Q: What is the target, and where does the binder sit?

A: It is a DUF4911 domain-containing protein from Deferribacterales. A helical, 91-residue minibinder sits against a site formed by a helix, a strand and a loop. All structures and binding effects here are computed predictions, not measurements.

Q: The target sequence is: MTDLYSVRIKFTTDKKNIIYINSIMDSYEGLGIVRTIDKKEGKVVVYSTNGLYKYAMEVLDALKSEGVKIENLTIEESESVDEW

The starting binder is: SLQEKRRMLKRTIRRLKKNLELVIDGITEEDLSGFEFELKILAFKVKKGKESIDSALAKMRKYMRNNFDLSEEEINQLLLMVKEYFEIAKQ

A model of the two together, with the target as the first chain:
Amino acid sequence: MTDLYSVRIKFTTDKKNIIYINSIMDSYEGLGIVRTIDKKEGKVVVYSTNGLYKYAMEVLDALKSEGVKIENLTIEESESVDEW
Amino acid sequence: SLQEKRRMLKRTIRRLKKNLELVIDGITEEDLSGFEFELKILAFKVKKGKESIDSALAKMRKYMRNNFDLSEEEINQLLLMVKEYFEIAKQ
């Protein structure tokens, strides 16, 4: 069985970049849904899937090479929705 | 088509509202409705040729500065979508 499951990509950015990051992620046909965990500290999660998260990571890497702060990135696999 | 235009306008409003929710703590439905109302009033004026897009953008920038705790960079990103809304409305 296999298995589509959720993959959460968590990272820290500057609050001023969150809208830009969301806009870029939206342009890549739903690679993930951007949510904020802590707006003041710029803690962000991208809800992706096991089939798509590597592409979402490529987008985030491209943003980082442009100078967008993307720090402390971790990847969590879970079938639980809204788990932090 | 007219249906497609309506879909694009609705999508753009939804994207603007999500971005406001992503960056503003405690934003209310009243705040979102006020933003949408201001956007629609200006878009109607643009559609009727009573307001230029540049003037409408300046008014939306002022609205966001006065009503939300947003950085200039956040406002600039939102204004890209606001401009798109006005351009669709003018078509």
């Amino acid at each position: 069985m296999t298995d589509l499951y959720s993959v959460r990509i968590k990272f820290t950015t500057d609050k001023k970049n969150i809208i830009y990051i969301n806009s870029i992620m939206d342009s890549y046909e739903g690679l993930g849904i951007v949510r904020t965990i802590d707006k003041k500290e710029g803690k962000v999660v991208v809800y992706s899937t096991n089939g798509l998260y590597k592409y979402a990571m490529e987008v985030l890497d491209a943003l980082k090479s442009e100078g967008v702060k993307i720090e402390n990135l971790t990847i969590e696999e879970s079938e639980s929705v809204d788990e932090w | 088509s007219l249906q497609e235009k309506r879909r694009m306008l609705k999508r753009t409003i939804r994207r603007l509202k999500k971005n406001l929710e992503l960056v503003i703590d405690g934003i209310t439905e009243e705040d979102l409705s006020g933003f949408e109302f201001e956007l629609k009033i200006l878009a109607f004026k643009v559609k009727k040729g009573k307001e230029s897009i540049d003037s409408a953008l300046a008014k939306m920038r002022k609205y966001m500065r006065n009503n939300f705790d947003l950085s200039e960079e956040e406002i600039n990103q939102l204004l890209l979508m606001v401009k798109e809304y006005f351009e669709i409305a003018k078509q």

How do they meet?

A: Binder L22 and V23, on helix 1, lie against target I18 and its neighbours, while helix 4 covers target K16, I19 and Y20. Binder D25 and E74 form salt bridges with target K39 and K15, respectively. Each round mutates the best binder so far, called the reference.

Q: Will R15K with F44A let the binder engage the target more strongly?

A: Yes, more strongly, the prediction says. Binder R15 grazes target D26, whereas the lysine has no lasting contact. Position 44, on helix 2, has none before or after. The contacts don't explain the gain, and neither mutation can be credited alone. Both enter the reference.

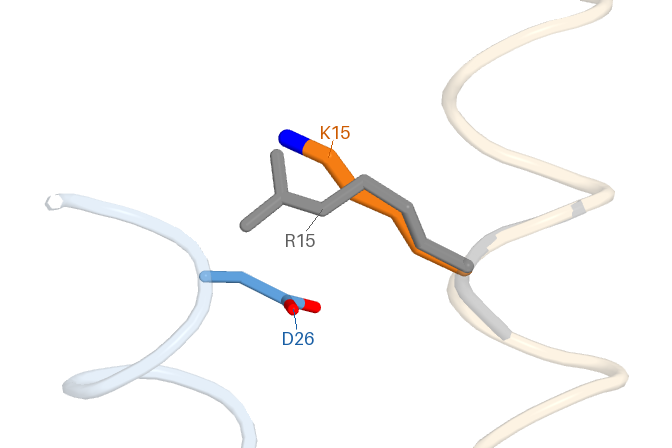
R15K near target D26, with the old side chain gray, the new one orange and the target blue. The close-ups each come from a single predicted structure, whose polar contacts are dashed; the description keeps to bonds found in a majority of the models.

Q: If D25E and E74V were the only differences from the reference, would binding remain the same?

A: No, predicted binding would fall sharply, with no reliable placement of the binder. Valine cannot keep E74's salt bridge to target K15, and glutamate lengthens the side chain that pairs with target K39. Either could contribute. The reference stays.

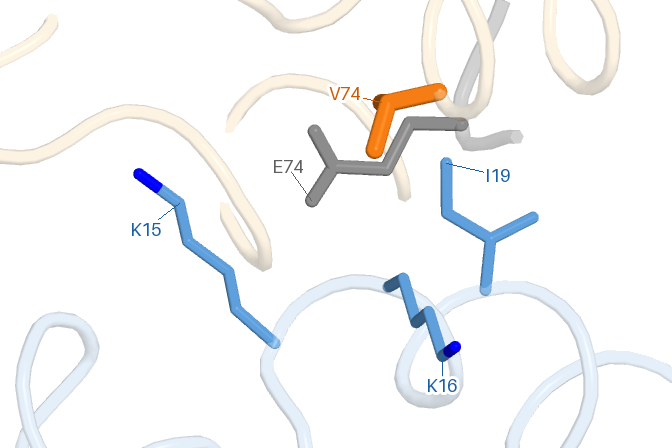
E74V beside target K15, K16 and I19.

Q: Does D25E with E73N weaken or strengthen the association?

A: It is predicted to weaken it, so neither is kept. Binder E25 only brushes target K39, losing the salt bridge. Position 73 trades packing against target K16 for a hydrogen bond to its backbone. The lost bridge is a plausible cause, suggesting that reach matters as well as charge.

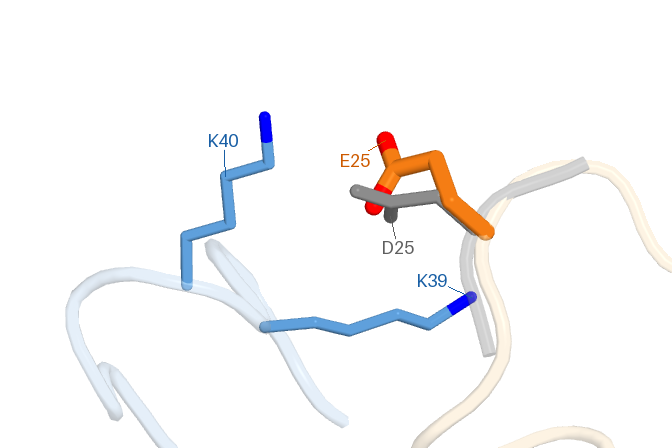
D25E beside target K39 and K40.

Q: Will L22R with I24V make the binder hold more strongly?

A: No, far less strongly in the prediction, which finds no dependable pose. Binder L22 nestles against target I18, N22, R35 and T36, with a backbone hydrogen bond to T36, while binder I24 only skims target K39. A charge in leucine's place seems the likelier problem. Both are dropped.

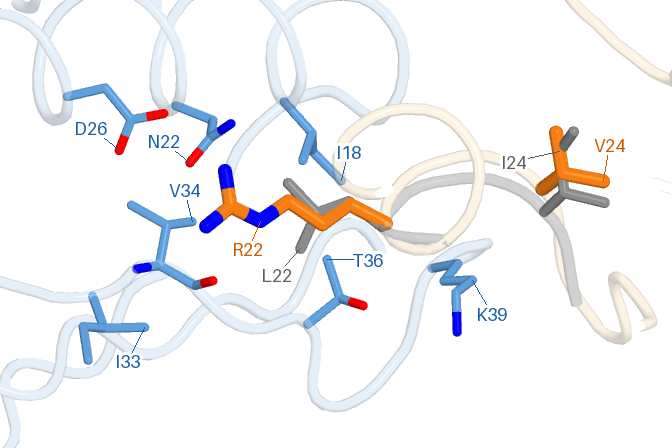
L22R and I24V overlaid on the reference pose, near target I18, N22, T36 and K39.

Q: With only I41S and Q77N changed, would binding stay the same?

A: No, it is expected to increase, and both join the reference. On helix 4, Q77 contacts target I19 and Y20, while the shorter asparagine keeps only I19. Position 41, on helix 2, makes no stable contact either way. These contacts leave the gain unexplained.

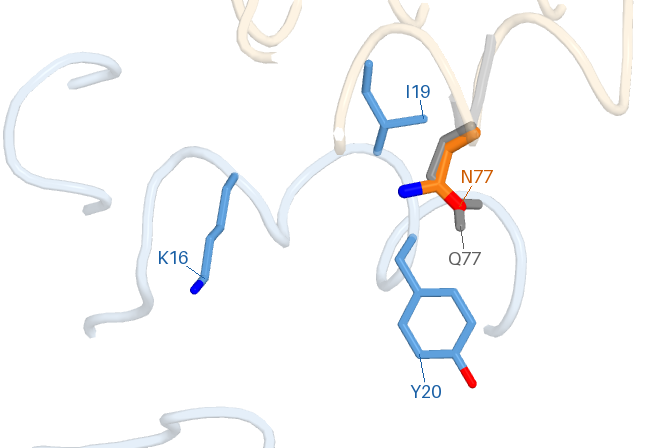
Q77N beside target K16, I19 and Y20.

Q: Does L22Y with V23Y weaken or strengthen the association?

A: It greatly weakens the modelled association, leaving the pose uncertain. Binder V23 rests on target I18 and I19 and makes a backbone hydrogen bond to target K15. Tyrosines here and at neighbouring position 22 are probably too bulky. The reference stands.

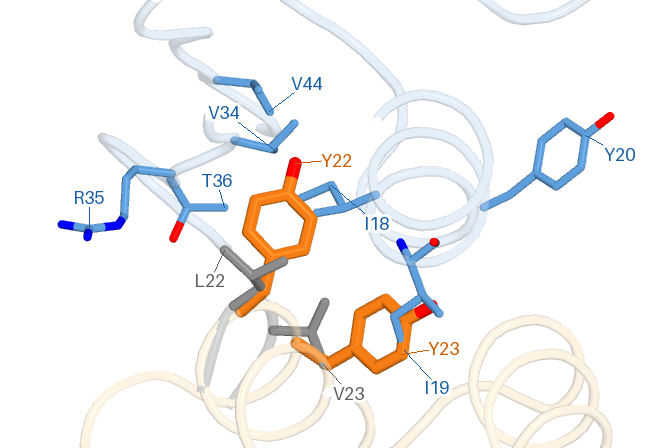
L22Y and V23Y overlaid on the reference pose, near target I18, I19, R35 and T36.

Q: Will L22F with D25N give stronger engagement?

A: No, predicted engagement is much weaker, with no convincing pose. Phenylalanine puts a rigid ring where leucine fits, and neutral asparagine cannot form the salt bridge to target K39. Their effects can't be separated, and neither is kept.

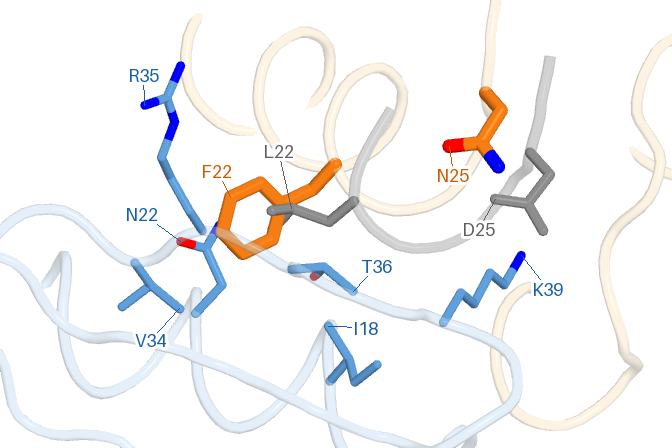
L22F and D25N among target I18, N22, T36 and K39.

Q: If I24A and N77I were the only differences, would binding hold steady?

A: No, computed binding would drop steeply, so both are discarded. Binder A24, in a loop, gains a backbone hydrogen bond to target K39, and I77 still meets target I19. Elsewhere, binder L22 gains contact with target V34, while binder E74 stops packing against target K16. These mixed shifts don't readily explain so large a loss.

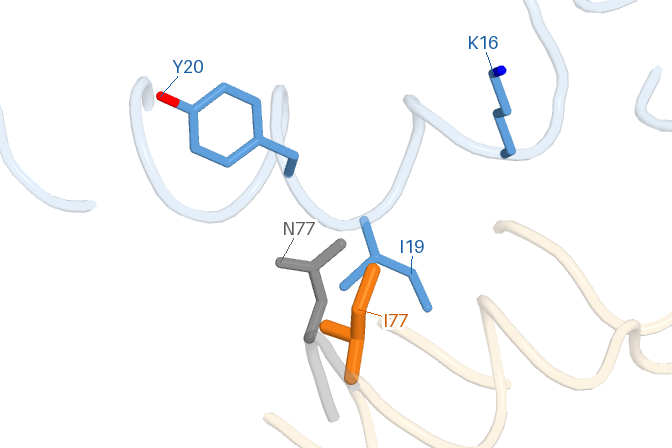
N77I beside target K16, I19 and Y20.

Q: Does L22R alone weaken or strengthen the association?

A: It severely weakens the predicted association, and no trustworthy pose remains. So this mutation is damaging even without I24V. Arginine probably suits neither the nonpolar contact with target I18 nor the positive charge of target R35. Leucine stays.

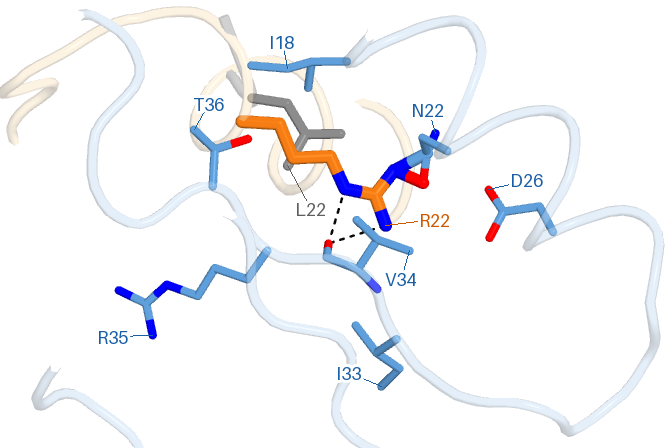
L22R among target I18, N22, V34, R35 and T36.

Q: Will A43G let the binder engage more strongly?

A: No, about as strongly, by prediction. Neither alanine nor glycine at this helix 2 position has a persistent target contact. The reference keeps alanine.

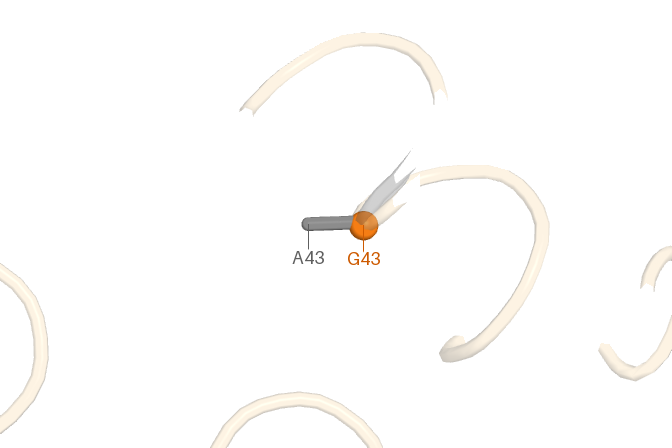
A43G, with no target residue close enough to draw.

Q: Would binding be unchanged with just L22F and S71N?

A: No, modelled binding would decrease greatly, with the pose unresolved. Binder S71, in a loop, only grazes target K16. Both variants containing L22F fare badly, which points to a poor fit for the ring, though it is not isolated. Neither mutation carries forward.

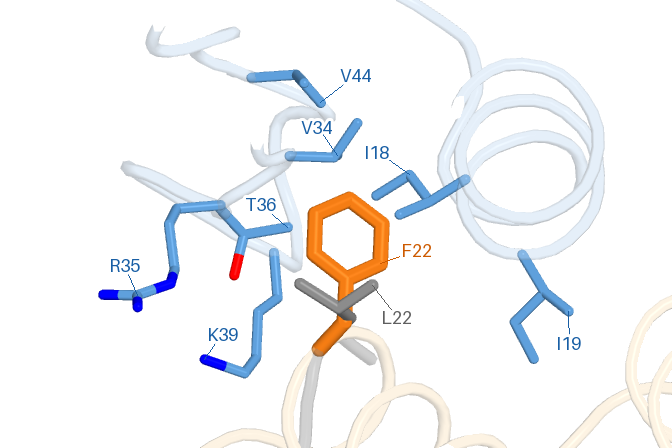
L22F overlaid on the reference pose, near target I18, V34, R35 and T36.

Q: Does V23E with E74F weaken or strengthen the association?

A: It is expected to weaken it drastically, and the binder has no settled position. V23E brings charge against nonpolar target I18 and I19, while E74F removes the acid paired with target K15. Either mismatch could be responsible. The reference is unchanged.

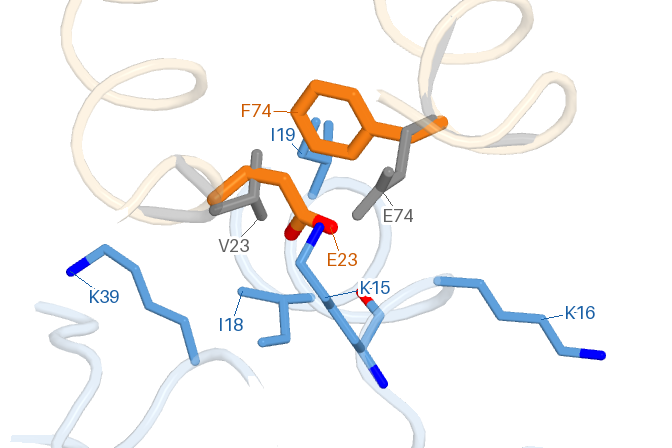
V23E and E74F overlaid on the reference pose, near target K15, K16, I18 and I19.

Q: Will D69W with E74Y tighten the binder's hold?

A: No, the predicted hold is far weaker, without a reliable pose. Binder D69, in a loop, skims target K15, and E74 forms a salt bridge with it. Replacing both acids with large aromatics plausibly leaves that lysine unpaired or crowded. Both are rejected.

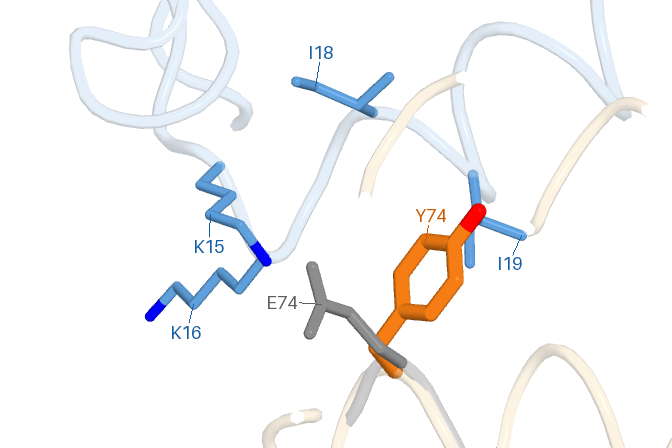
E74Y overlaid on the reference pose, near target K15, K16, I18 and I19.

Q: If only Q3E and S71D differed, would binding remain the same?

A: No, it is predicted to decrease, so the reference stays. Position 3, on helix 1, has no lasting target contact, and position 71 just brushes target K16 as either serine or aspartate. The added charge yields no salt bridge, but the contacts don't explain the decline.

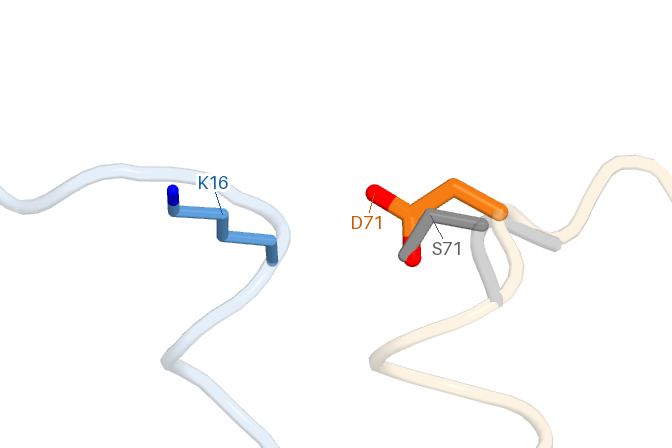
S71D beside target K16.

Q: Does N19Y weaken or strengthen the association?

A: It sharply weakens the computed association, and the pose becomes uncertain. Binder N19, on helix 1, lies against target I19 and hydrogen-bonds to target N22. Tyrosine is probably too large to reproduce that arrangement. Asparagine stays.

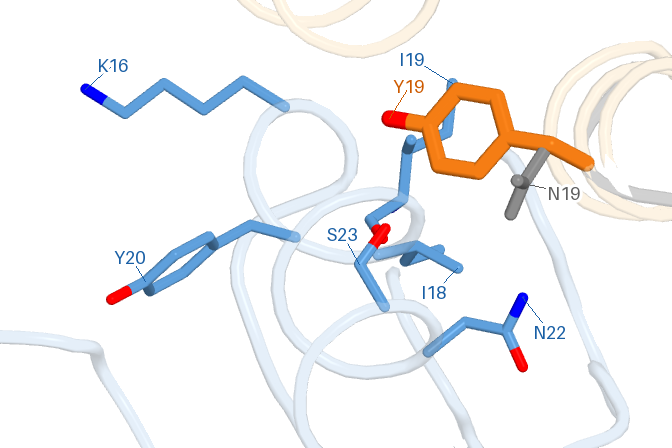
N19Y overlaid on the reference pose, near target I19, Y20, N22 and S23.

Q: Will F37K let the binder engage more strongly?

A: Yes, more strongly in the prediction, and it enters the reference. Neither residue at this helix 2 position contacts the target steadily, so any benefit is presumably indirect.

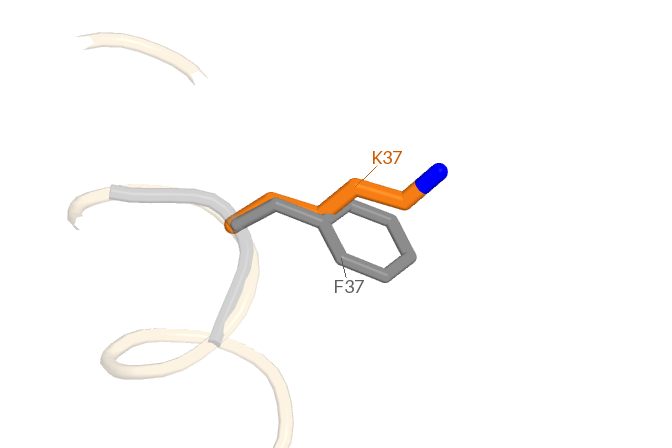
F37K, with no target residue close enough to draw.

Q: Which design is best overall?

A: The one carrying R15K, F37K, I41S, F44A and Q77N, which is predicted to bind far better than the start and has a confidently modelled interface.

Its sequence is: SLQEKRRMLKRTIRKLKKNLELVIDGITEEDLSGFEKELKSLAAKVKKGKESIDSALAKMRKYMRNNFDLSEEEINNLLLMVKEYFEIAKQ

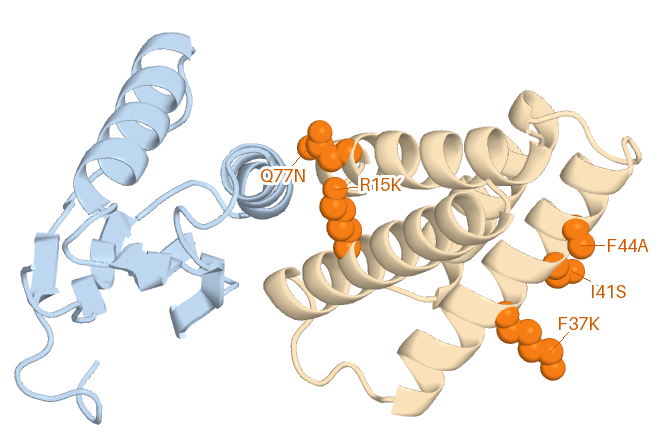
The final complex, with the target pale blue, the binder pale orange and side chains that differ from the start as orange spheres.

Q: What does this target want from a binder?

A: The predictions favor compact aliphatic side chains at the centre: binder L22 against target I18 and the V34 to T36 strand, V23 against target I18 and I19, and L78 against target I19. They favor a small polar residue at binder 19 to hydrogen-bond with target N22, and asparagine is accepted at 77. Binder D25 and E74 appear worth keeping for target K39 and K15, though that evidence comes from paired mutations.

They argue against aromatics at binder 19, 22, 23 and 74, charge at 22 or 23, and lengthening or neutralizing D25, with only L22R and N19Y isolated. Every predicted gain preserves the central residues and salt bridges, and includes replacing a large hydrophobic residue on helix 2, outside the interface, with a smaller or more polar one.